The target is a cupin domain protein from Porphyromonadaceae, possibly one domain of a larger protein, and the binder is a nanobody.

Target sequence: MLGQEISEFGHILSNDQLSVVHVDLPKGKKIAPHDHKGQDIFFSVVKGQVKATLNESEEHTLSPGTLLRFDGDVFIGIEALVDSEFFVYLINL

Starting nanobody: QLQLVESGGGLVQAGGSMRLSCAASRNDDIDEEGWHRQAPGKQRELVAKILDGKPNYADSVKGRFTISRDNTKNTVYLQMNSLKVEDTAVYYCAAGTDFIWRIYWGQGTQVTVSS

This is the structural model for those sequences.
């Protein structure tokens, strides 16, 4: 097969170029600030709405259809404003 | 620092069986454990994983491979039956957490299936 469909949660793809994580985050749950040194990060909401906080100060309210990109030296924190699903793409530099 | 050590690889004839083991140096903050493989000239692919106690398998190994965990030894196993030449690859143990999006890798163990 030329295409691979992957819908499972967790680390769904990891190789020399990138990691992809599929996350299910219930309303009100938080992911504490953390970084991903050596990677370039793309964050895409599939369902719901989250508040992303960069370096504990710059806030972004994200909904499906908007991509957030940030450098892996930046600390990222996440709060689910409603039940949410998202993909995180971590590109190895 | 989490360290993962694979063992059990080697040479086996097609149709045969082999069991891989992965011992972790600690167990805190890990909710995802599994096996990936990389054949020459191909990208690394998921083979099997356990996420929050639930196993999942790549379609190519369903019915032939079984992933299991021994919590008392902090060890994850991959039982590989009915091996095919196509299963030849370096097999990597992996462990991670989805809430901080990090994954840890072992050094890999070679599995070679001869016809």
């Amino acid at each position: 097969m030329l295409g691979q469909e992957i819908s499972e949660f967790g680390h769904i793809l990891s190789n020399d170029q990138l990691s992809v994580v599929h996350v299910d985050l219930p309303k009100g749950k938080k992911i504490a600030p953390h970084d991903h040194k050596g990677q370039d990060i793309f964050f895409s909401v599939v369902k719901g709405q989250v508040k992303a906080t960069l370096n504990e100060s710059e806030e972004h309210t994200l909904s499906p259809g908007t991509l957030l990109r940030f450098d892996g030296d930046v600390f990222i924190g996440i709060e689910a404003l409603v039940d949410s699903e998202f993909f995180v793409y971590l590109i190895n530099l | 620092q989490l360290q993962l050590v694979e063992s059990g690889g080697g040479l086996v004839q097609a149709g045969g069986s082999m069991r891989l083991s992965c011992a972790a140096s600690r167990n805190d903050d890990i909710d995802e454990e599994g096996w990936h493989r990389q054949a020459p000239g191909k990208q690394r692919e998921l083979v099997a994983k356990i996420l929050d106690g639930k196993p999942n398998y790549a379609d190519s190994v369903k019915g032939r491979f079984t992933i299991s965990r021994d919590n008392t030894k902090n060890t994850v196993y991959l039982q590989m039956n009915s091996l095919k030449v196509e299963d030849t690859a370096v097999y990597y143990c992996a462990a991670g957490t989805d809430f901080i999006w990090r994954i840890y890798w072992g050094q890999g163990t070679q599995v070679t299936v001869s016809s």

The target's site combines strands, which carry H11 and nonpolar residues such as V21, F43 and F86, with loops that include E8 to G10 and H34 to H36. All structures and effects here are computed predictions, not measurements. Each step alters the parent sequence, meaning the best design so far.

## Step 1

Problem: How would changing E to D at position 32 and K to D at position 49 affect the interaction?

Solution: It is predicted to weaken. In the parent, E32 hydrogen-bonds to target H11, and K49 to the backbone of target F9. The variant cannot be placed reliably; the shorter aspartates may not reach these partners.

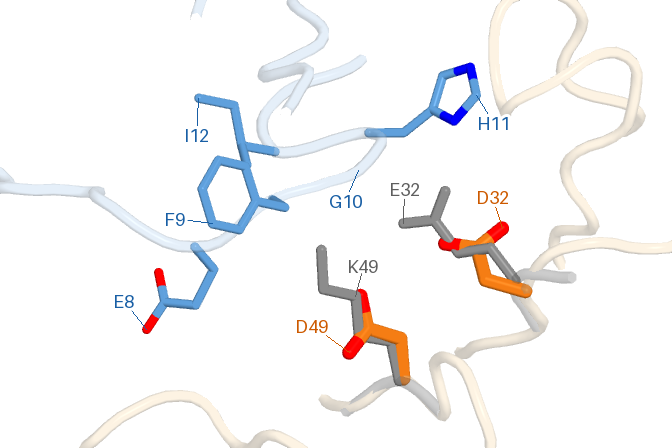
E to D at 32 and K to D at 49, laid onto the parent pose near target F9 and H11, with old side chains gray, new ones orange and target residues blue. Each close-up shows one of several predicted models, with close polar atoms joined by dashes; the text goes by what most predictions agree on, which may be fewer bonds.

## Step 2

Problem: What is the net effect of N to L at position 56, R to Y at 102 and I to V at 103?

Solution: A predicted loss in binding. The original residues meet target E8, D35 and H11, respectively. Tyrosine cannot keep the salt bridge to D35, but with three changes and an uncertain structure, the cause stays open.

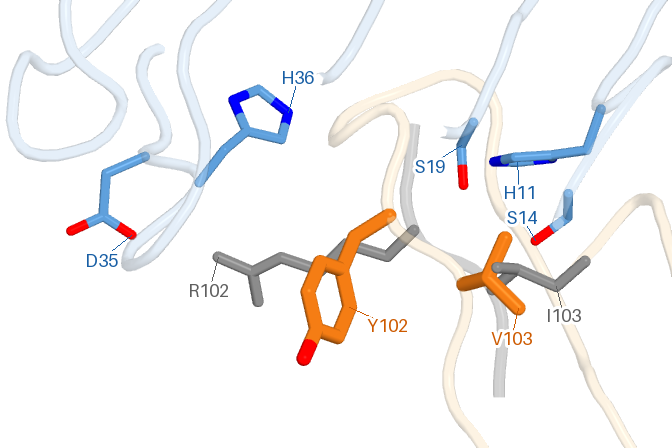
R to Y at 102 and I to V at 103, near target H11 and D35.

## Step 3

Problem: Would N to T at position 56 and I to L at 100 leave the nanobody worse at binding the target, or better?

Solution: Better, by prediction, and this becomes the parent sequence. T56 rests against target E8, as asparagine does. In CDR3, L100 meets target H34, whereas isoleucine has no steady partner. Leucine's branching may suit that ring, though neither change is tested alone.

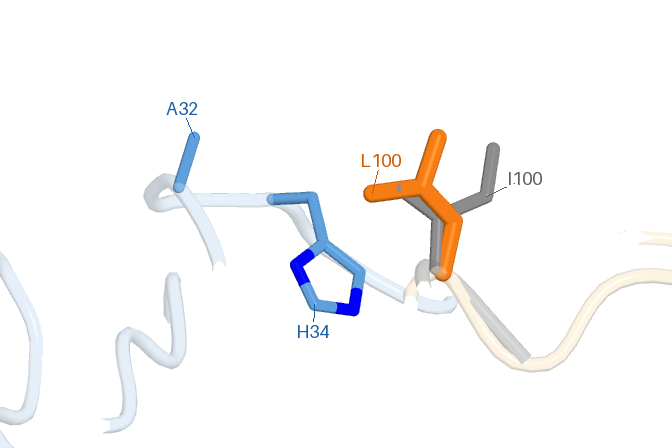
I to L at 100, near target A32 and H34.

## Step 4

Problem: How would L to T at position 51, D to N at 98 and I to H at 103 alter the interaction?

Solution: It is expected to weaken greatly, and no dependable pose emerges. The parent's L51 lies against target F9 and its I103 against target H11, so more polar replacements may cover these rings poorly. The part played by position 98, which only grazes the target, is unresolved.

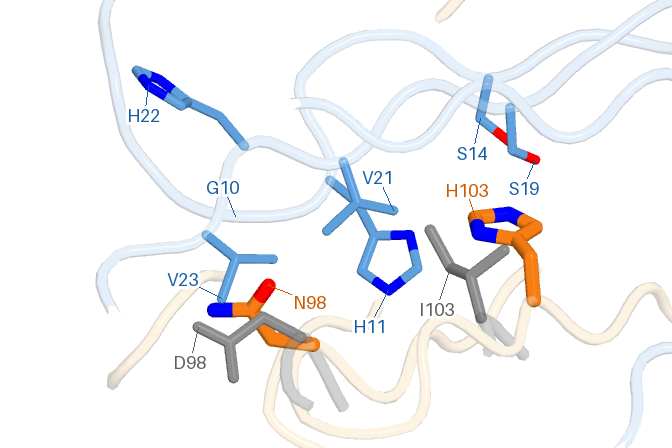
I to H at 103 and D to N at 98, near target G10, H11 and V21.

## Step 5

Problem: What net effect follows from E to S at position 32 and I to Q at 103?

Solution: Essentially none is predicted, so the parent stays. S32 loses glutamate's contacts with target G10 and H11, while Q103 still touches H11. The binder shifts: K49 and L51 leave target F9 as L100 meets it, F99 trades target V23 for P26, and D98 reaches target I31. These gains may offset the losses.

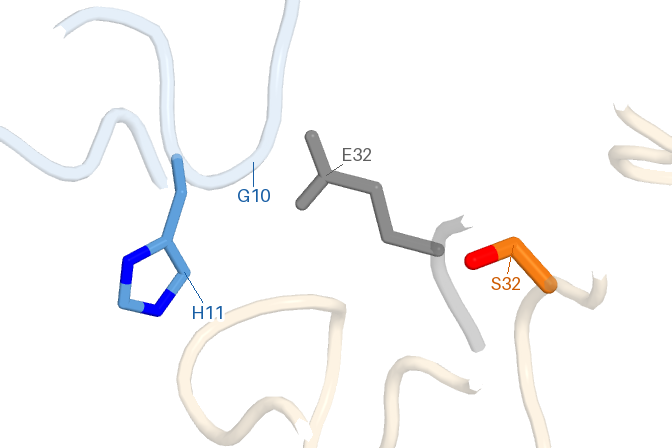
E to S at 32, near target G10 and H11.

## Step 6

Problem: Would E to L at position 32 make this a better or worse binder?

Solution: Far worse in the prediction, with no trustworthy placement. Leucine's side chain cannot reproduce glutamate's hydrogen bonds to the ring and backbone of target H11, a likely reason for the drop.

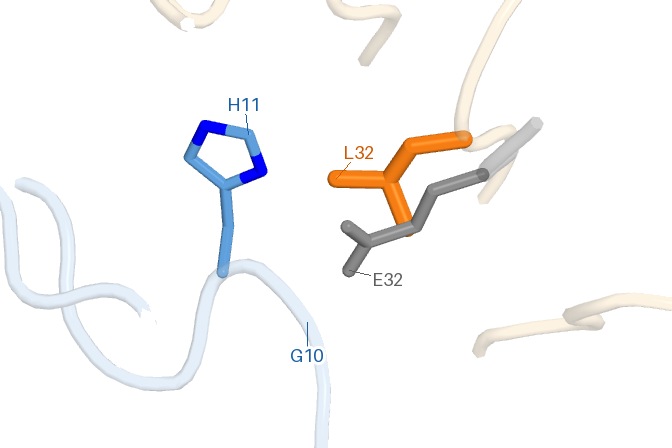
E to L at 32, laid onto the parent pose beside target G10 and H11.

## Step 7

Problem: How would the interaction respond to E to N at position 32 and L to T at 100?

Solution: Modelled binding weakens sharply, leaving the pose uncertain. Both replacements are shorter, so asparagine may fall short of target H11 and threonine may offer target H34 less nonpolar surface.

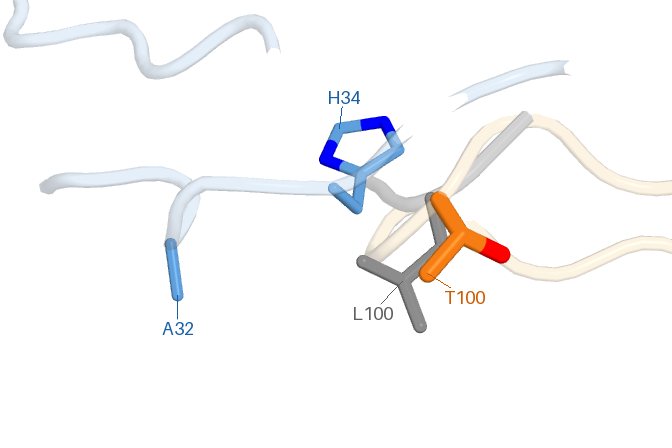
L to T at 100, near target A32 and H34.

## Step 8

Problem: What is the net effect of L to P at position 100 and W to L at 101?

Solution: A large predicted loss, without a reliable structure. The parent's W101 nestles among target V21, F43, I76, I78, F86 and their neighbours. Leucine probably underfills this largely hydrophobic pocket, and proline may also distort CDR3.

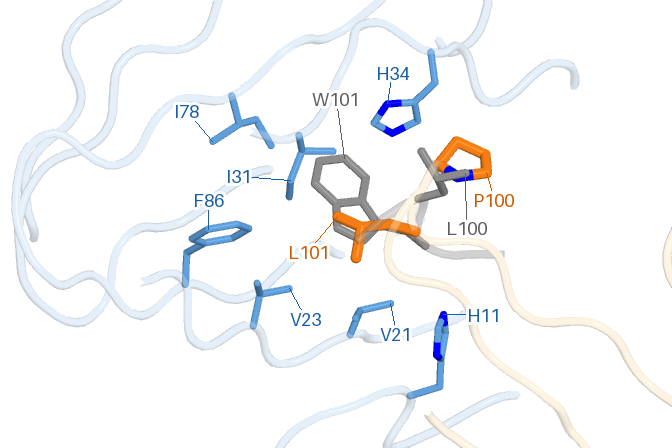
W to L at 101 and L to P at 100, near target H34, I78 and F86.

## Step 9

Problem: Would T to I at position 56 and I to P at 103 help or harm binding?

Solution: They are predicted to harm it greatly. The parent residues touch target E8 and H11, respectively. The variant's contacts are unknown, but proline could bend the end of CDR3, and isoleucine may suit charged E8 poorly.

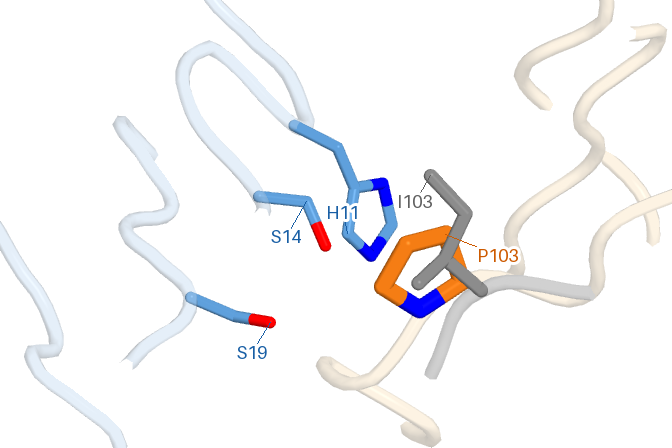
I to P at 103, near target H11, S14 and S19.

## Step 10

Problem: How would E to S at position 32 and L to F at 51 affect the interaction?

Solution: Computed binding is much weaker, with no clear pose. Serine likely gives up the bonds to target H11, and phenylalanine may crowd target F9. The same serine is tolerated in step 5, so the accompanying change seems to matter.

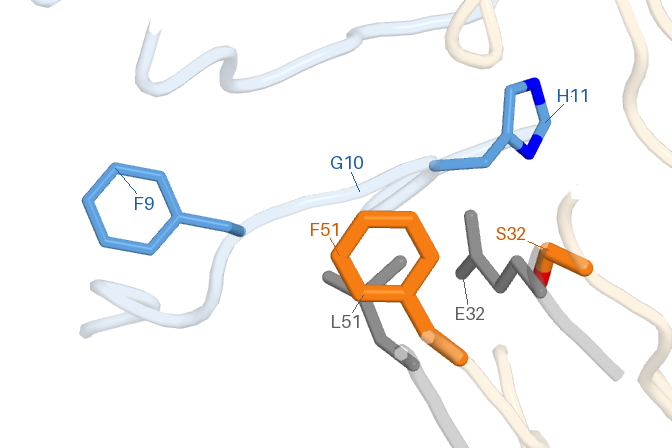
E to S at 32 and L to F at 51, near target F9, G10 and H11.

## Step 11

Problem: What net effect does R to K at position 102 have?

Solution: Predicted binding is about the same, and the parent stays. Lysine loses arginine's salt bridge and hydrogen bond to target D35, but keeps the backbone bond to target H11 and leans on target H36. The salt bridge thus appears dispensable.

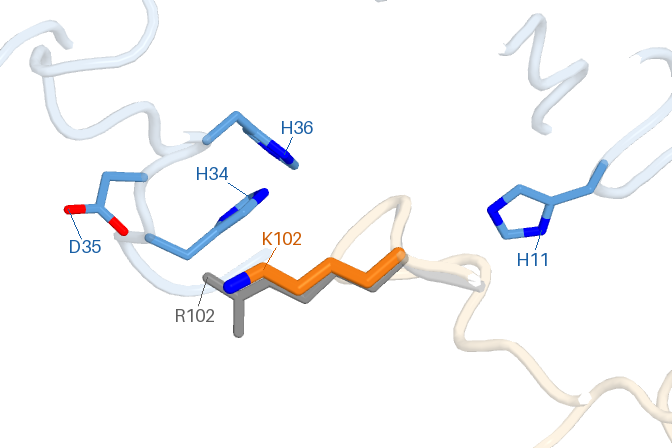
R to K at 102, near target H11, D35 and H36.

## Step 12

Problem: Would the nanobody hold the target worse or better with E to A at position 32, T to L at 97 and R to A at 102?

Solution: Far worse, as modelled, and the binder has no settled position. The alanines remove side chains that bond to target H11 and D35, while leucine adds bulk where threonine skims H11. Any of these could contribute.

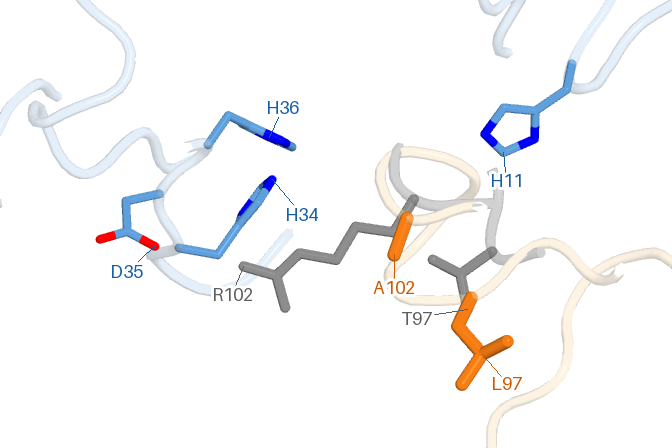
R to A at 102 and T to L at 97, laid onto the parent pose near target H11 and D35.

## Step 13

Problem: How would K to F at position 49 alter the interaction?

Solution: It is expected to weaken greatly, and no credible pose results. Lysine donates a hydrogen bond to the backbone of target F9. Phenylalanine's ring cannot, and may also be too bulky here.

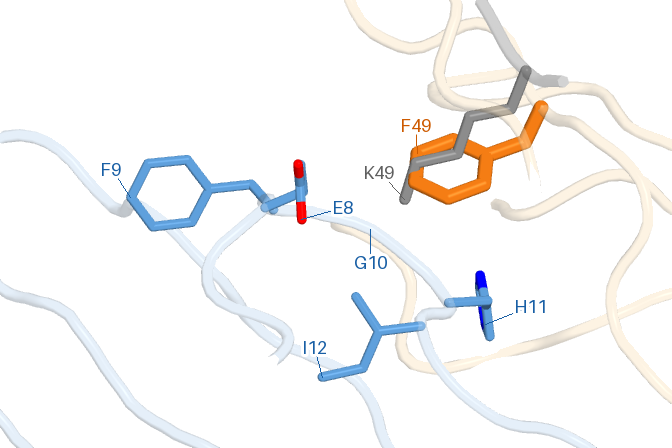
K to F at 49, near target E8 through I12.

## Step 14

Problem: What is the net effect of G to S at position 96, D to G at 98 and L to I at 100?

Solution: A predicted loss. S96 gains a hydrogen bond to target H11, and G98 has no steady partner. Residue 100 leaves target H34 for G10 and V21, its backbone bonding to H11. These contacts do not readily explain the loss.

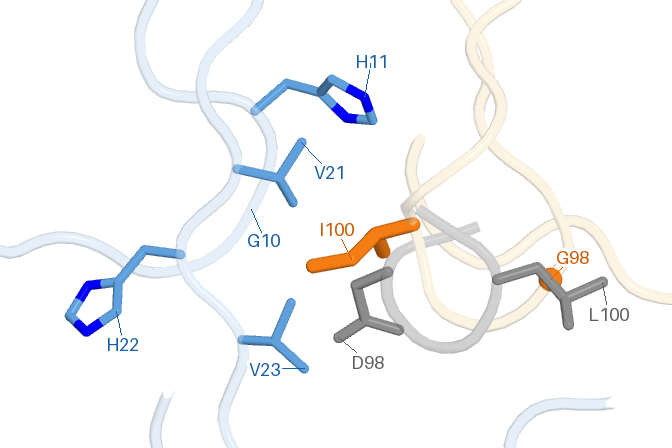
L to I at 100 and D to G at 98, near target G10, H11 and V21, with the parent laid onto the new pose.

## Step 15

Problem: With D to V at position 98, would the nanobody be worse at binding the target, or better?

Solution: Far better, by prediction, and this becomes the parent sequence. Aspartate only brushes target G10, H11, V21 and V23, whereas valine sits against G10. Replacing a charge with a nonpolar side chain probably suits this mostly nonpolar patch, even though the binder's W101 loses touch with target I31 and H34.

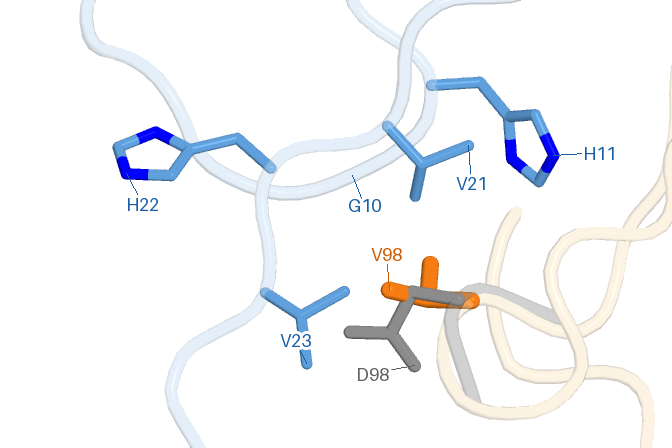
D to V at 98, near target G10, V21 and V23.

## Step 16

Problem: How would I to L at position 30, T to D at 97 and R to K at 102 affect the interaction?

Solution: It is predicted to strengthen, and all three changes are kept. Residue 30 still lacks a steady partner, and residue 97 still skims target H11. K102 keeps the hydrogen bonds to target H11 and D35 without the salt bridge, while T56 regains target E8. No contact clearly accounts for the gain.

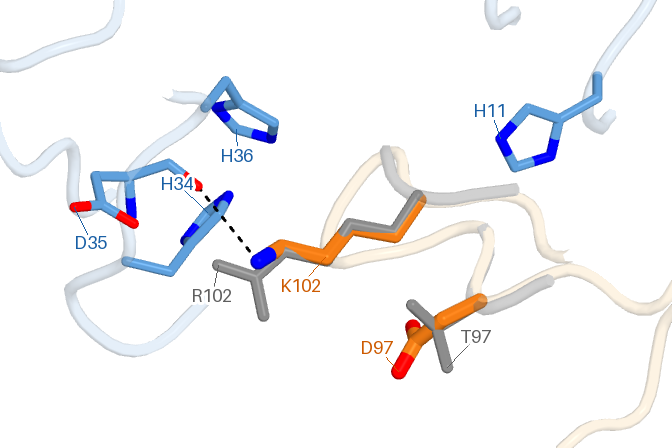
R to K at 102 and T to D at 97, near target H11 and D35.

## What the target wants

The best design comes from step 16 and is predicted to bind far better than the start. It carries the new residues L30, T56, D97, V98, L100 and K102.

Final sequence: QLQLVESGGGLVQAGGSMRLSCAASRNDDLDEEGWHRQAPGKQRELVAKILDGKPTYADSVKGRFTISRDNTKNTVYLQMNSLKVEDTAVYYCAAGDVFLWKIYWGQGTQVTVSS

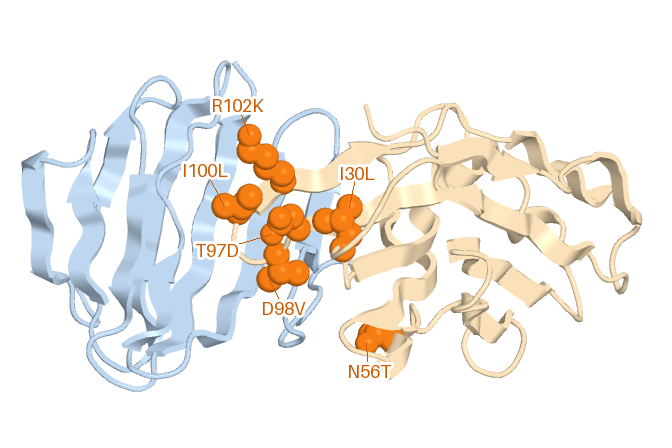
The final complex, with the target pale blue, the binder pale orange and side chains that differ from the start as orange spheres.

The predictions favor a hydrophobic CDR3 stretch: V98 against target G10, F99 on target V23, L25 and I31, L100 on target H34, and W101 in the pocket around target F43 and F86. Valine in place of aspartate at 98 is the only gain traced to a single change.

Along the target's E8 to H11 segment, they favor hydrogen-bonding side chains at binder E32 and K49, flanked by packing from L51, T56 and I103. Either arginine or lysine serves at 102, near target D35. Framework residues Q43, R44 and W105 add contacts around target S14 and N15 but are never varied.

The clearest changes to avoid are leucine at 32 and phenylalanine at 49, each very costly to predicted binding by itself. Proline at 100 or 103 and a smaller residue at 101 also look unfavorable, though that evidence comes only from combined changes.